# Exploring a minibinder for an archaeal PaREP1/PaREP8 protein

The target is a PaREP1/PaREP8 family protein, or possibly one domain of it, from an unclassified Candidatus Bathyarchaeota archaeon. All structures and outcomes here are computed, not measured.

Target sequence: MKRENILENITSAINYLEESMKALVEKNQKEVIRSVWRASADLEHALFLFSLMHQDENPSASWKLSPSAKQFEVGPTLVEAQDLLKEAKDSFEAQNFHEAHKKAWMARGYLLRVHDFFEKMWRKEGKTSS

Starting design: DLDEFFEEFLEEVFELEDIDPDDVVDFLMSRFDPSFNPFEVLYKARRKVKNKELLKEAFEKVRDKWYDLGDKYYDQ

Predicted starting complex, target first:
């Protein structure tokens, strides 16, 4: 059974998000980006393993994050993602696999927002004009 | 775009009798840029690839290269 691999990847993502928040406080942007990329990769791996566990269950549209009226901020977004992953881990350990998958998928939504922010920032820095 | 990469990926991989996960990874990472998500391609392929263990191995290898690319791409 591959259930241990899901927990390992969720735990690793939680740890990388912790490192990303420390890097953010230290104003080390390269380490924020690096740690977020690693957390994202671990989360994608965990979600893939979830999908093999529940092949008949696809992520619901209700698992998607609604557009926020608030201005995007990296720090609070990383906190939300990490909190969701901690909840996913707790749900998984309680054998509540549907909730664990849902929370991990929602965390993915937050990390995609962070990735999009950095990608747009890099486009602006690399452009001569648009 | 993702759909175009997905179609190219499937056409090349499904024509092979013996799929090597390293070839899958090399193909996906040759398409890499920050707006492309190779995990999404593998996730979509999960329904068409019968050898799930091979797909899991490919996913792990993409994750490892993603770590390295993240370091290289944002490290000026």

The 76-residue binder meets a mostly helical site through its third and fourth helices. Binder Phe39, Tyr43, Leu55 and Phe59 cover the region around target Glu44 and Phe48, while binder Phe32, Trp66 and Tyr74 gather around target Trp37. Salt bridges link binder Glu40 to target Arg108, and binder Asp71 to target Arg34 and Arg38.

Each trial edits the reference, the best design so far, and is compared with it.

## G70W

What happens when a glycine in helix 4 becomes tryptophan?

Result: Predicted binding is essentially unchanged, so the reference stays. Binder Gly70 only grazes target Trp37, and the new ring has no reliably modelled position, leaving its contacts uncertain.

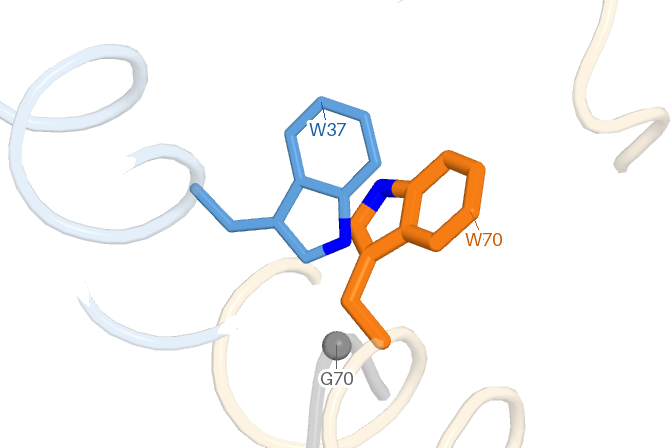
G70W beside target Trp37, with the old side chain gray, the new one orange and target residues blue. These views use one predicted model apiece and draw its polar contacts as dashes; some don't hold up in repeat predictions, and the text doesn't count them.

## R63K

Does it matter which basic side chain occupies position 63 in helix 4?

Result: The edit brings a large predicted gain and enters the reference. Binder Arg63 rests on target Ala41 and His45 and hydrogen-bonds to the latter. Lysine keeps these contacts, adding a hydrogen bond to target Asn9 and a salt bridge to target Asp42. Its compact charged tip probably fits this polar cluster better than arginine's broad one.

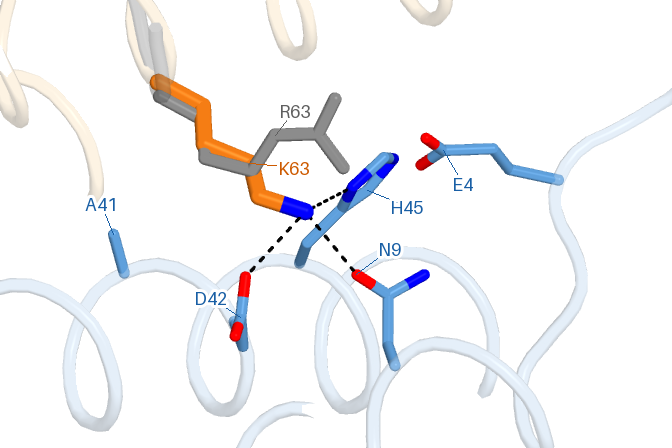
R63K with target Asn9, Ala41, Asp42 and His45.

## Y73V

How does valine compare with tyrosine late in helix 4?

Result: The two score about the same, and tyrosine stays. Binder residue 73 trades target Trp122 for target Trp37, while binder Tyr74 loses its contact with that same Trp37. The shifts may cancel out.

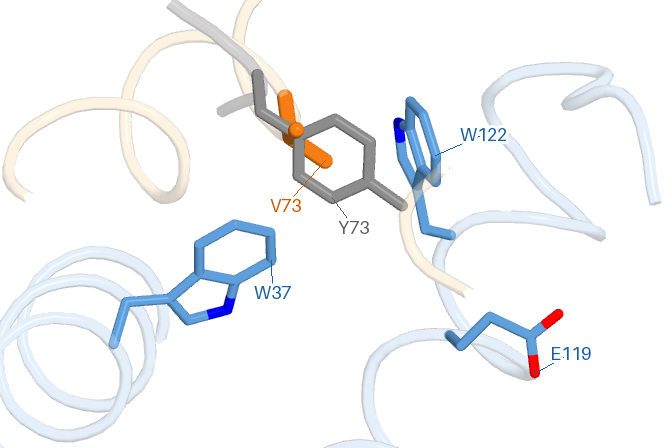
Y73V with target Trp37 and Trp122.

## F39R

What if an aromatic ring in helix 3 gives way to arginine?

Result: Predicted binding is sharply reduced, so the edit is dropped. Binder Phe39 lies against target Ala41 and Glu44. Arginine forms a salt bridge with the glutamate, but leaves the alanine and approaches target Arg108. Lost packing and charge repulsion plausibly outweigh the bridge.

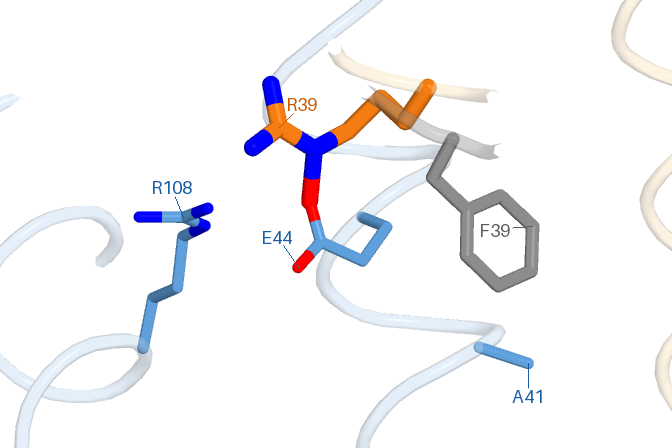
F39R with target Ala41, Glu44 and Arg108.

## N37R/Y67I

What comes of pairing a loop arginine with an isoleucine in helix 4?

Result: The pair scores above the reference, and both edits carry forward. Binder Asn37 hardly reaches the target, whereas arginine pairs with target Glu44 and lies against target Leu112, despite the nearby positive charge of target Arg108. Binder Ile67 keeps tyrosine's packing on target Arg38 and Ala41 but gives up its hydrogen bond to target Asp42. Neither edit can be credited alone.

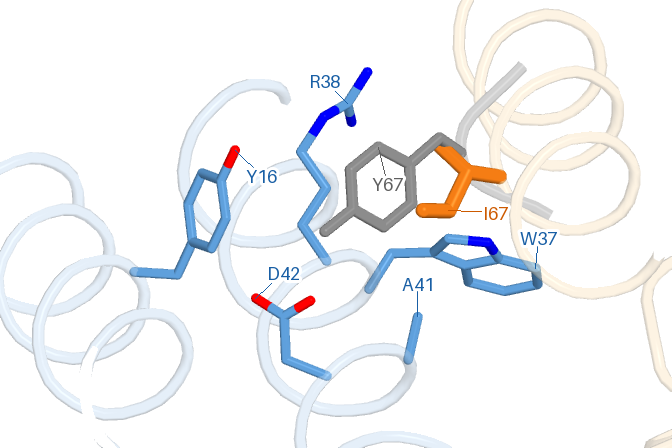
Y67I with target Arg38, Ala41 and Asp42.

## Y43K

How does lysine fare in place of a tyrosine in helix 3?

Result: Predicted binding is improved, and lysine joins the reference. Binder Tyr43 touches target Ser51. Lysine instead lays its hydrocarbon stem along target Leu47 and Phe48 and forms a salt bridge with target Glu44. This combination seems to offset its closeness to target Arg108.

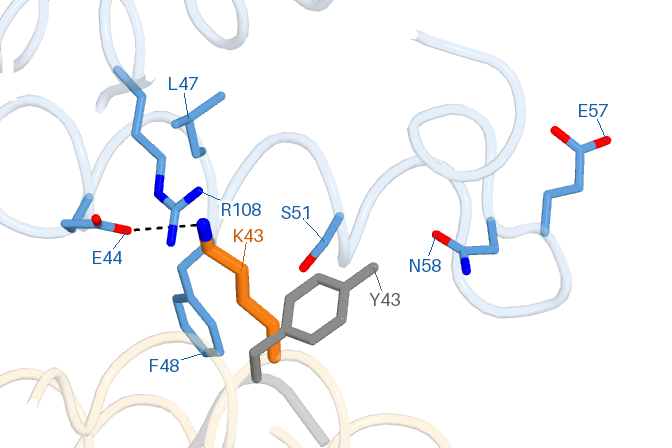
Y43K with target Glu44, Leu47, Phe48, Ser51 and Arg108.

## F32L

Is leucine interchangeable with phenylalanine at this loop position?

Result: The swap is expected to hurt and is set aside. Binder Phe32 leans on target Trp37, but leucine finds no lasting contact. The larger, flat ring is probably needed to reach the tryptophan.

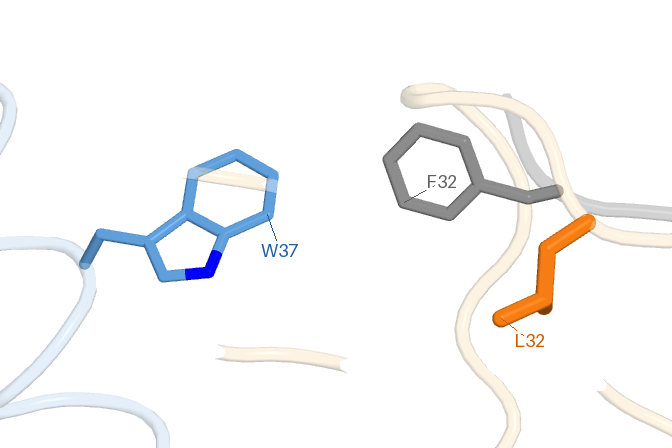
F32L beside target Trp37.

## Y74E

What does glutamate do in place of tyrosine near the end of helix 4?

Result: It is inferior by the score, so tyrosine remains. Binder Tyr74 nestles among target Ile33, Trp37 and Trp122. Glutamate turns to target Gln29 and Lys30, and binder Phe32 also slips off target Trp37. The new hydrogen bond to the glutamine appears a poor trade for hydrophobic cover.

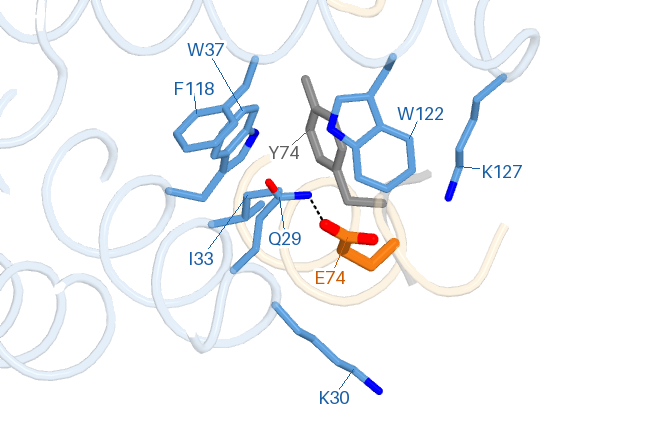
Y74E with target Gln29, Lys30, Ile33, Trp37 and Trp122.

## F39A/D71W

What if a side chain shrinks in helix 3 while another grows in helix 4?

Result: There is a large predicted loss, and neither edit is kept. Binder Ala39 still touches target Glu44, but binder Lys43 loses its salt bridge there. Binder Trp71 packs against target Arg34 and Arg38, sacrificing the aspartate's salt bridge to the latter. Either edit, or both, could be responsible.

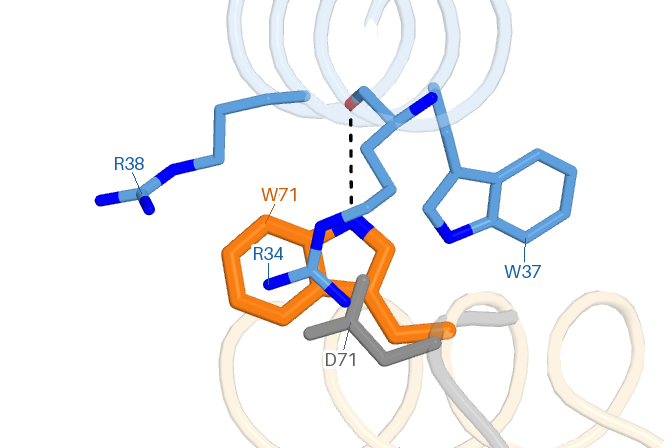
D71W with target Arg34 and Arg38.

## K56F

How does an aromatic ring compare with lysine at position 56 in helix 4?

Result: Phenylalanine scores below the reference and is discarded. Like lysine, it contacts target Phe48 and Leu52, and it also reaches target Lys2. However, binder Arg37 and Lys43 both lose their salt bridges to target Glu44, suggesting that the ring shifts the wider interface.

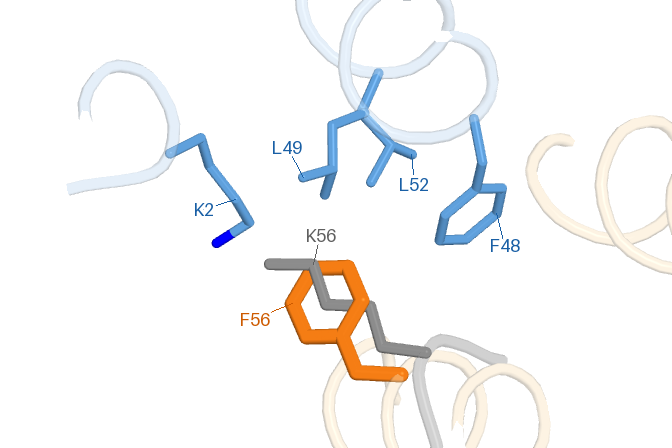
K56F with target Lys2, Phe48 and Leu52.

## L55R

What follows when the neighbouring leucine becomes arginine?

Result: The edit is expected to hurt badly, so leucine stays. Binder Leu55 sits against target Phe48, which arginine merely brushes. Binder Arg37 also switches from target Glu44 to target Asp116. A charged side chain is probably a poor partner for this hydrophobic ring.

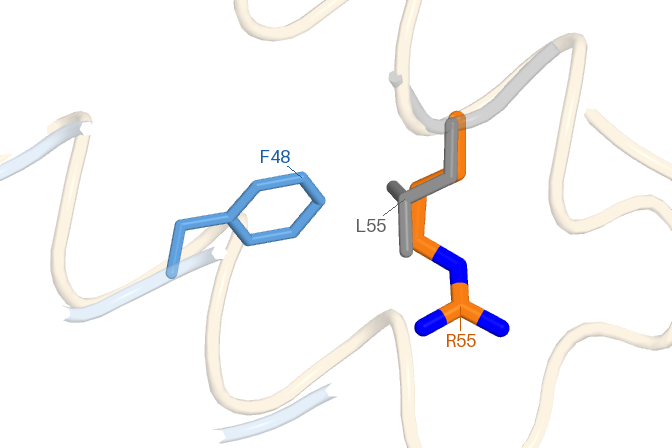
L55R beside target Phe48.

## Y74L

How does leucine do at position 74 in helix 4?

Result: Predicted binding holds roughly level, and the reference keeps tyrosine. Leucine leaves target Trp37 and Trp122 but packs against target Ile33 and Arg34, while its backbone hydrogen-bonds to target Lys30. Set beside Y74E, this suggests that hydrophobic character matters more here than an aromatic ring.

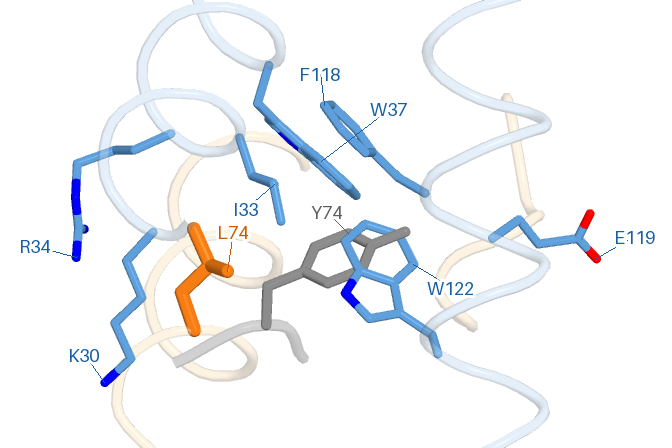
Y74L with target Lys30, Ile33, Arg34, Trp37 and Trp122.

## R46E

What does reversing a charge in helix 3 do?

Result: The score barely moves, and arginine is retained. Both side chains lie against target Ser51 and Leu52. Arginine hydrogen-bonds to the backbone of target Ser51 and Glu57, and glutamate to target Ser51 and the backbone of target Leu52. Either charge apparently finds polar partners.

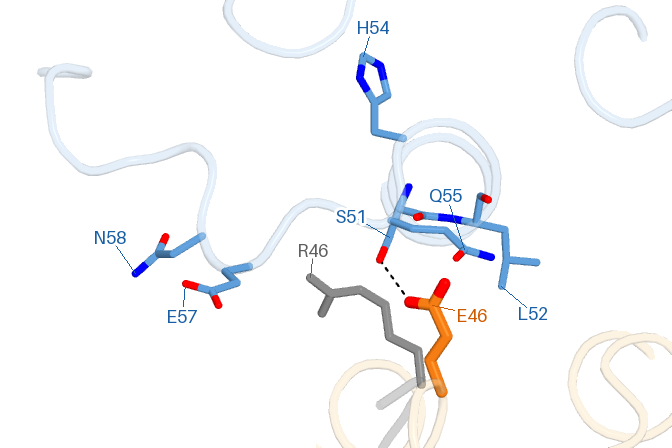
R46E with target Ser51, Leu52 and Glu57.

## E40D

Does shortening an acidic side chain in helix 3 make a difference?

Result: Aspartate is superior by the score and enters the reference. Like binder Glu40, it forms a salt bridge with target Arg108 while lying near the negative charge of target Glu44. The contacts do not explain the gain, though a shorter side chain may lose less freedom on pairing.

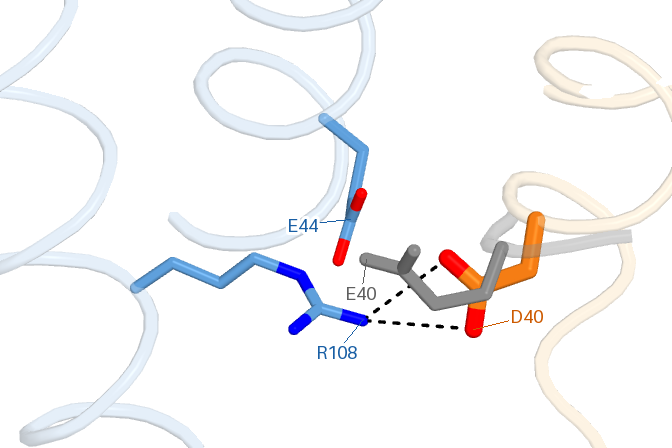
E40D with target Glu44 and Arg108.

## D3E/P34V

What if an acid in helix 1 lengthens and a loop proline becomes valine?

Result: Predicted binding falls steeply, and both edits are dropped. Binder residue 3 has no stable target contact in either form. Binder Val34 settles against target Trp37, which proline only skims, but binder Phe32 loses that tryptophan and binder Arg37 loses its bridge to target Glu44. Proline may hold the loop in shape, although the pairing prevents firm blame.

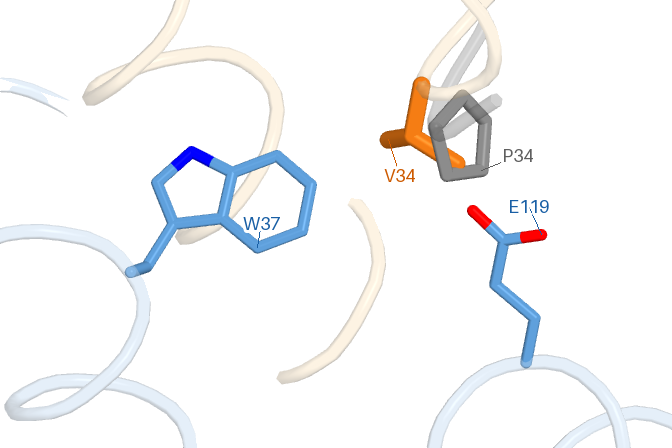
P34V with target Trp37 and Glu119.

## N51D

What happens when a loop asparagine becomes aspartate?

Result: The variant scores below the reference and is not kept. Neither side chain makes a persistent target contact, so the contacts leave this loss unexplained.

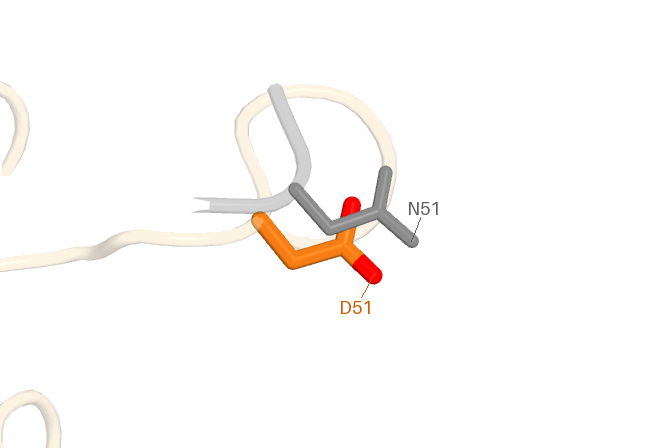
N51D, with no target residue close enough to draw.

## P21L/D75S

How do leucine in helix 2 and serine at the end of helix 4 fare together?

Result: The pair gives a predicted loss, and the reference stands. Binder residue 21 has no regular target contact before or after, and both forms of binder residue 75 only graze target Lys30. These contacts point to no clear cause.

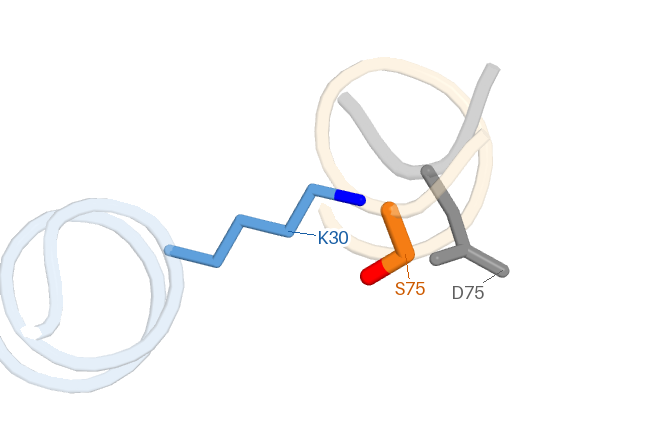
D75S beside target Lys30.

## The final design

The best design carries N37R/E40D/Y43K/R63K/Y67I. It scores far above the start, and its interface is predicted with confidence.

Final sequence: DLDEFFEEFLEEVFELEDIDPDDVVDFLMSRFDPSFRPFDVLKKARRKVKNKELLKEAFEKVKDKWIDLGDKYYDQ

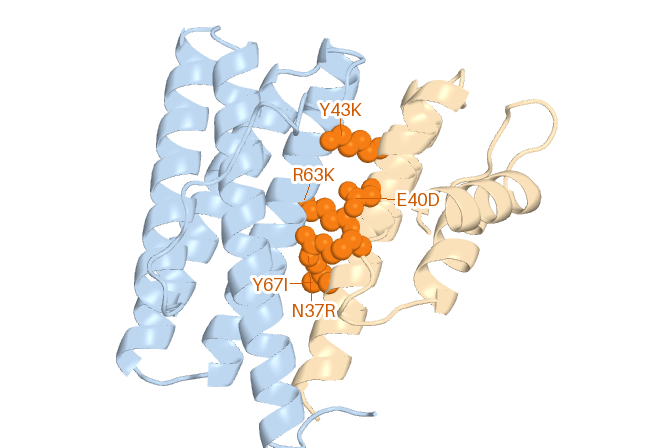
The final complex, with the target pale blue, the binder pale orange and side chains that differ from the start as orange spheres.

## What this target wants

The predictions favor hydrophobic cover for the target's aromatic rings: binder Phe32 on target Trp37, binder Leu55 on target Phe48, and tyrosine or leucine at binder position 74 beside target Ile33. Binder Phe59 and Trp66 also pack against this face, but were never varied.

Among charged residues, the predictions favor binder Lys63 at target Asn9, Asp42 and His45, and binder Asp40 at target Arg108. Binder Arg37, facing target Glu44, is favored together with binder Ile67. Lysine is preferred to tyrosine at binder position 43, although its contacts do not persist in the final model. Binder positions 46 and 73 tolerate the alternatives tried.

The predictions argue against arginine at binder positions 39 and 55, glutamate at 74, leucine at 32 and phenylalanine at 56. More tentatively, they favor keeping binder Pro34 and Asp71. A new contact is best judged by what it displaces, since several lower-scoring designs gain contacts while losing a salt bridge to target Glu44.